# Nanobody design against Immunity protein 8

The target is Immunity protein 8 of a polymorphic toxin system from Actinomycetes.

Target sequence: MRAALRETYSLDDDVEIDAYTPADPTNDGVRVRLMIGPADGPGEESFDVLVCTPAWLSDSVAEHGPQLGRHLLVVETLDLAGAVAFLREHVESLEAPDWHGLAAQLARVGHWEFEDYTP

Starting nanobody, numbered sequentially along the chain: EVQLLESGGGEVQPGGSLRLSCAASGFIFRRQWTSWYRQAPGKQREWVSVIFSGGSTFYAESVKGRFTISRDNAKNTLYLQMSSLRAEDTAVYYCAKEPTFGELLDRDNTTYWGQGTLVTVKP

The predicted pose of the binder on its target:
Amino acid sequence: MRAALRETYSLDDDVEIDAYTPADPTNDGVRVRLMIGPADGPGEESFDVLVCTPAWLSDSVAEHGPQLGRHLLVVETLDLAGAVAFLREHVESLEAPDWHGLAAQLARVGHWEFEDYTP
Amino acid sequence: EVQLLESGGGEVQPGGSLRLSCAASGFIFRRQWTSWYRQAPGKQREWVSVIFSGGSTFYAESVKGRFTISRDNAKNTLYLQMSSLRAEDTAVYYCAKEPTFGELLDRDNTTYWGQGTLVTVKP
């Protein structure tokens, strides 16, 4: 079973991915929601990724102290469309026997919607 | 500006039903996680149910099988259908827009709350 990236959008504003323009491309961070489902079937679940630059991370840690670094895509400059193209290629290359196994791999890439809602 | 306005609360007998509504504005409703919480007198606010951006749902064990969360993306409205109501369901019910990121982004990721609607289940 393979994944399909169905939709991607910013969680920080309503600007479309292709229209996003950072004020400083070397110091920026954007939360994106990846809507991913089975390539051969219906349904989709969300996996959230922070796309950010090293300068943005440095500023965040300086302001807030130590942070656990999960679900990051670190890029030298924030080309959001390019970052999403990288994420699409990566997530669509994954394979598993079923959706549960595939979602477990995807949860390493992004914050899975069920991560904090287990029985 | 994010705005959430609950309605549909009231008094009901044990075993009765109510449907709560939440009118949302100031964000793209279908793209966000939205949820219901409740706060009984003298208790902390507790989570009740969530609907995710893809339409998947999850429930607190105490309400599973009795409450149904749903939404109408065309009307930007979240619903909670409550049935088999019990005295312990008496609370102010809140609609919320959830923060969705893990640890690194928690500083800028805030839960937005409505004003709440009171549900009273008579003894």

All structures and outcomes here are computed predictions that no experiment has verified.

## Trial 1

With tryptophan in place of Arg31 in CDR1, predicted binding is far weaker than for the starting design. The arginine lies against target Tyr9, makes backbone hydrogen bonds with Tyr9 and Arg33, and forms a salt bridge with Glu16. Tryptophan cannot supply that charge, which may be why the variant finds no reliable binding mode.

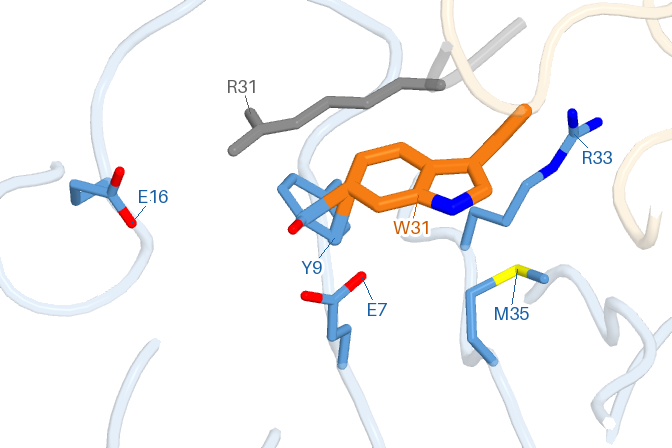
Tryptophan (orange) in place of Arg31 (gray), with target residues including Tyr9, Glu16 and Arg33 in blue. Only one of the repeated predictions is pictured each time, with dashes for its possible hydrogen bonds; only those that persist from model to model count as bonds in the text.

## Trial 2

Leucine in place of Phe52, with isoleucine in place of Leu104, is modelled to perform far worse. Phe52 in CDR2 touches target Glu113, Phe114 and Tyr117, while Leu104 in CDR3 meets target Leu50, Gln67 and Leu72. The variant's placement is uncertain, and this trial cannot apportion the loss.

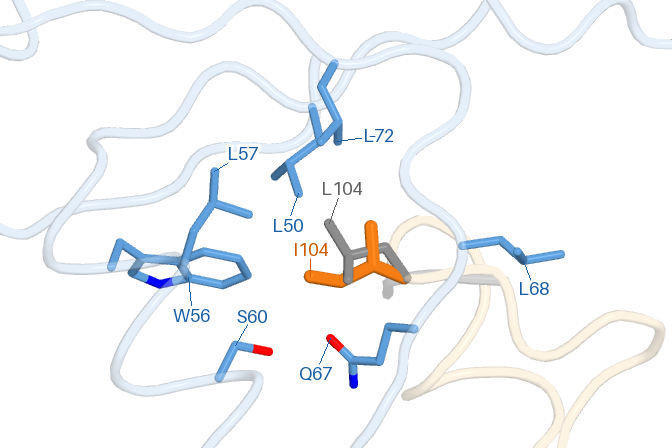
Isoleucine in place of Leu104, with target Leu50, Gln67 and Leu72.

## Trial 3

Tryptophan in place of Phe101 is expected to hinder binding severely. This CDR3 phenylalanine only grazes target Asp48, and the variant yields no dependable complex. The larger ring may not fit, but the contacts do not establish that.

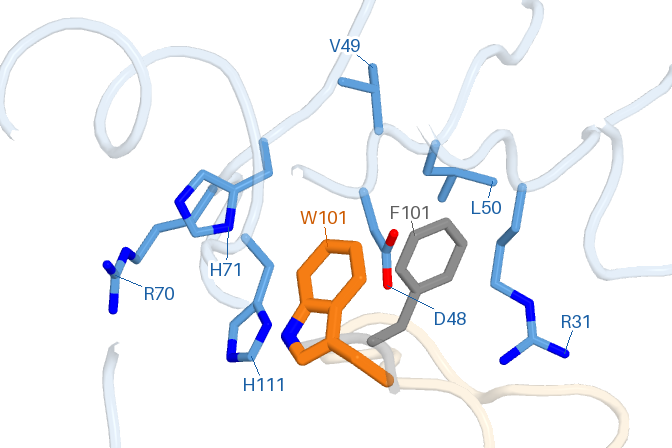
Tryptophan in place of Phe101, with target Asp48, Val49 and His111.

## Trial 4

Computed binding is weaker with glutamate in place of Thr100. The CDR3 threonine lightly touches target Leu11, Arg33 and Asp48. A carboxylate near Asp48 could be repelled, though the variant cannot be positioned well enough to tell.

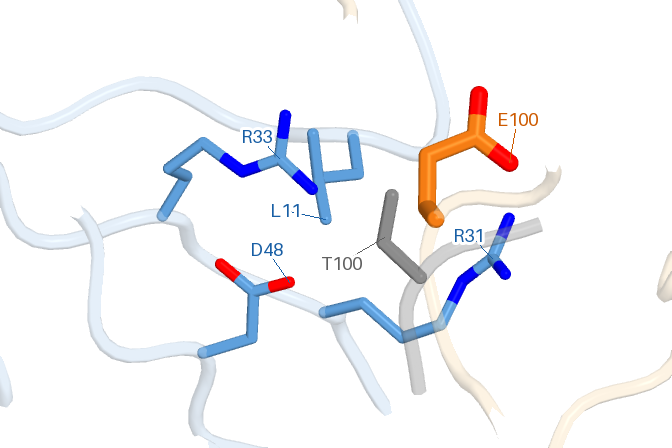
Glutamate in place of Thr100, with target Leu11, Arg31, Arg33 and Asp48.

## Trial 5

The form with isoleucine in place of Gln32 is predicted to fare much worse. In CDR1, the glutamine just brushes target Leu11 and Arg33, too little to explain why the variant has no settled orientation.

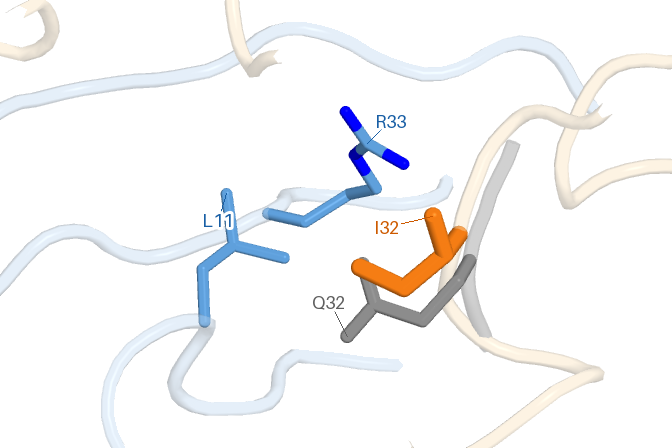
Isoleucine in place of Gln32, with target Leu11 and Arg33.

## Trial 6

Asparagine in place of Gly54, with serine in place of Arg107, greatly hinders modelled binding. Gly54 in CDR2 skims target Met35 and Glu44, while Arg107 in CDR3 rests on target Trp56 and hydrogen-bonds to His64. Crowding at 54 or lost reach at 107 could be responsible, but no trustworthy complex emerges.

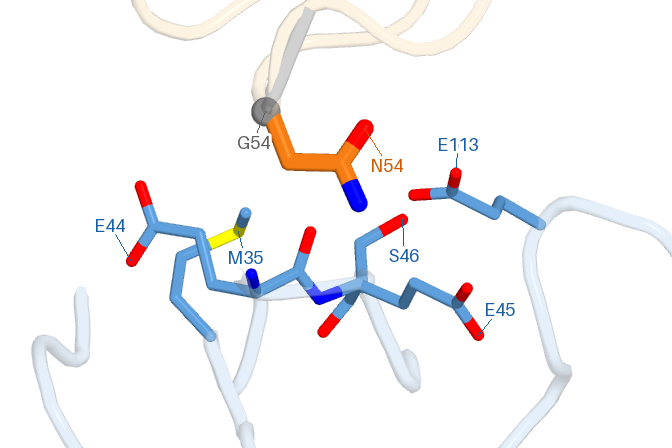
Asparagine in place of Gly54, overlaid on the earlier design's pose, with target Met35 and Glu44.

## Trial 7

With phenylalanine in place of Gln32 and methionine in place of Phe101, predicted binding is stronger. Both positions were marginal before. Now Phe32 packs against target Leu11, while Met101 meets target Asp48, Val49 and His111 and makes a backbone hydrogen bond with target Arg31.

This seems to outweigh lost contacts with target Leu68 and Leu72, though neither substitution can be credited alone. Both enter the working design.

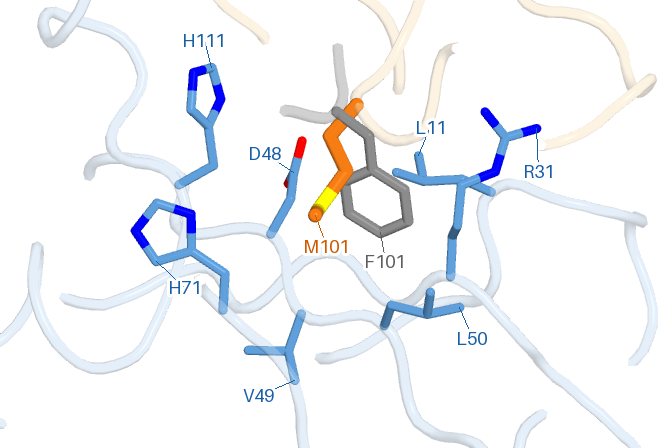
Methionine in place of Phe101, with target Arg31, Asp48, Val49 and His111.

## Trial 8

Histidine in place of Trp33 is computed to perform far worse than the working design. This smaller CDR1 ring keeps the hydrogen bond to target Ser46 and adds one to Arg33, but loses tryptophan's packing against Glu113. Elsewhere, a salt bridge to target Arg70 appears, while contacts with target Met35, Arg31 and Trp56 are lost. Extra polar bonds apparently cannot replace the broad indole.

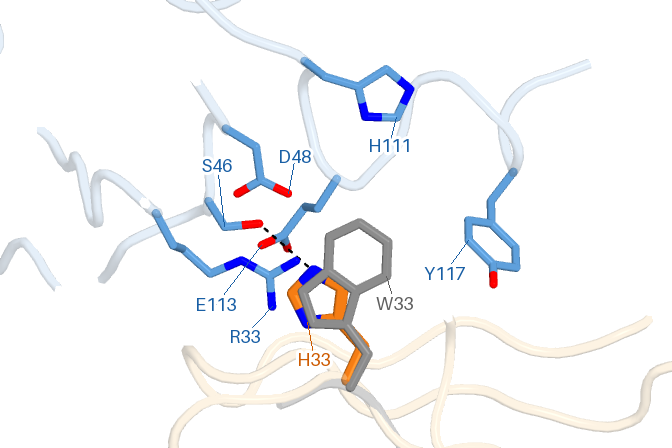
Histidine in place of Trp33, with target Arg33, Ser46 and Glu113.

## Trial 9

Valine in place of Phe52 sharply impairs predicted binding. A short, branched side chain probably cannot span target Glu113, Phe114 and Tyr117 as the ring does, and the variant has no convincing fit.

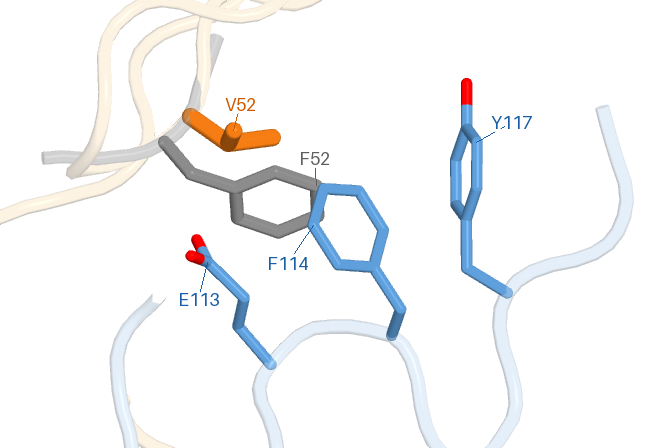
Valine in place of Phe52, with target Glu113, Phe114 and Tyr117.

## Trial 10

With isoleucine in place of Leu104, modelled binding is about level with the working design. Both isomers touch target Gln67, and isoleucine adds Leu50 without evident benefit, so leucine stays. This suggests that losing Phe52 caused the drop in trial 2.

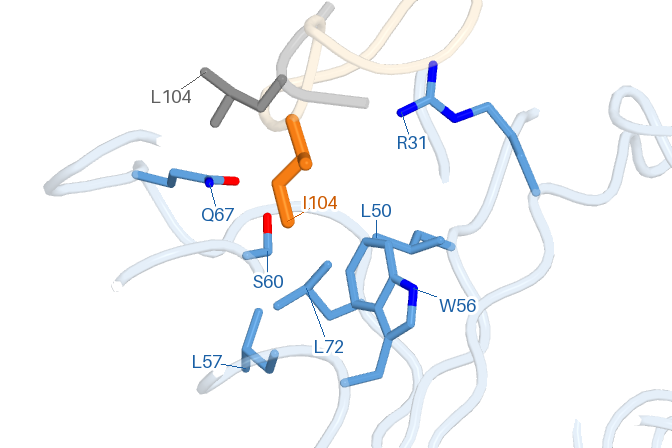
Isoleucine in place of Leu104, with target Leu50 and Gln67.

## Trial 11

The variant with threonine in place of Val50 and asparagine in place of Ser53 is expected to perform far worse. In CDR2, Val50 contacts target Tyr117 and Ser53 contacts target Met35. Added polarity at 50 or bulk at 53 might disturb this packing, but the variant's position is too uncertain to say.

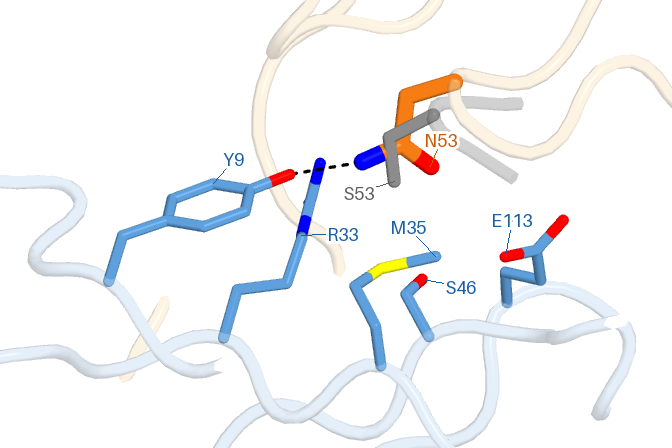
Asparagine in place of Ser53, with target Tyr9, Arg33 and Met35.

## Trial 12

Proline in place of Thr100 helps predicted binding. It keeps the contact with target Leu11 and trades threonine's hydrogen bond to target Arg31 for packing. That arginine's backbone hydrogen bond with the binder moves from Met101 to Asp108, and binder Arg107 settles against target Arg31 and Trp56. Proline may hold CDR3 in a favorable shape, and it joins the working design.

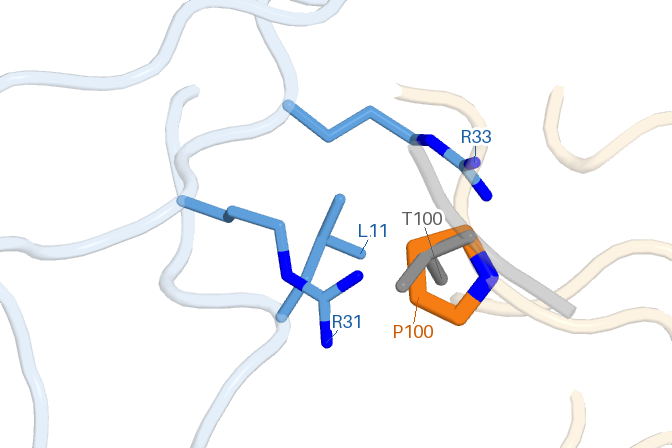
Proline in place of Thr100, with target Leu11, Arg31 and Arg33.

## Trial 13

Computed binding is stronger with leucine in place of Asp106. The CDR3 aspartate lies against Trp56 and His64 on a helical part of the target, whereas leucine meets Trp56 and Ser60. A nonpolar side chain plausibly suits that indole better than a charge does. Leucine is carried forward, although binder Arg107 leaves target Trp56 and binder Asn109 loses its hydrogen bond to target Arg31.

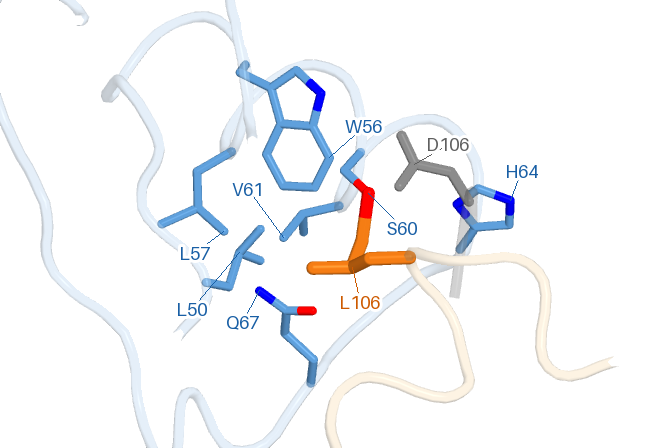
Leucine in place of Asp106, with target Trp56, Ser60 and His64.

## Trial 14

Methionine in place of Phe52 is predicted to hinder binding greatly. It still reaches target Glu113 and Tyr117 but misses Phe114, and binder Trp33 loses its hydrogen bond to target Ser46. New polar contacts with target Glu7 and Glu113 do not compensate, suggesting that the ring's shape matters as well as its hydrophobicity.

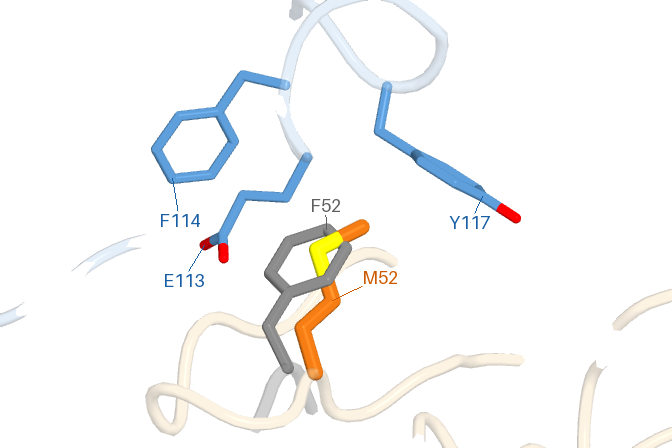
Methionine in place of Phe52, with target Glu113, Phe114 and Tyr117.

## Trial 15

With histidine in place of Phe52, modelled binding is far weaker than for the working design. Histidine hydrogen-bonds to target Glu113 but gives up Phe114 and Tyr117. Binder Trp33 again loses its bond to target Ser46, and binder Met101 leaves target His111. A small polar ring seems a poor match for this aromatic patch.

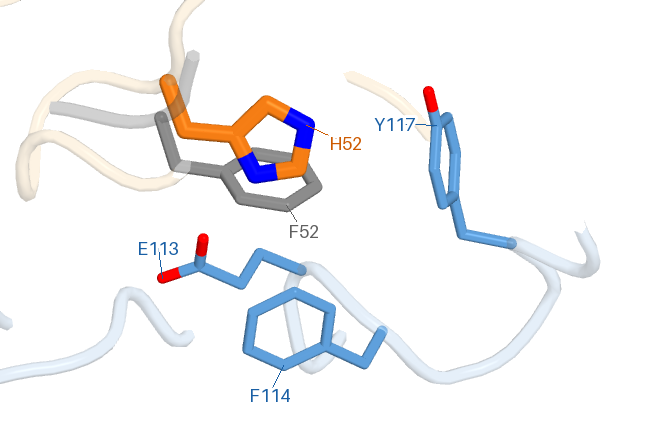
Histidine in place of Phe52, with target Glu113, Phe114 and Tyr117.

## What the target wants

The best design carries Phe32, Pro100, Met101 and Leu106, and is predicted to bind far better than the start, with a confidently modelled interface.

Final sequence: EVQLLESGGGEVQPGGSLRLSCAASGFIFRRFWTSWYRQAPGKQREWVSVIFSGGSTFYAESVKGRFTISRDNAKNTLYLQMSSLRAEDTAVYYCAKEPPMGELLLRDNTTYWGQGTLVTVKP

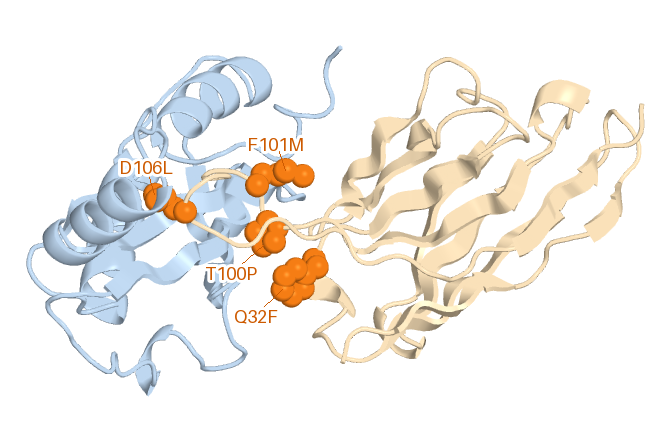
The final complex, with the target pale blue, the binder pale orange and the substituted side chains as orange spheres.

In CDR1, the predictions favor arginine at 31, paired with target Glu16, and tryptophan at 33, against target Arg33, Ser46 and Glu113. In CDR2 they favor phenylalanine at 52, which joins binder Trp47, Val50 and Phe58 around target Tyr117. In CDR3 they favor rigid proline at 100 and nonpolar leucine at 106, against target Leu11 and Trp56 respectively. Aromatic Phe32 and flexible Met101 are supported as a pair, and position 104 accepts leucine or isoleucine.

They disfavor smaller or more polar replacements at binder positions 33 and 52, tryptophan at 31 or 101, isoleucine at 32 and glutamate at 100. Overall, they favor keeping the aromatic packing intact, even over new hydrogen bonds, while improving the fit at its edges.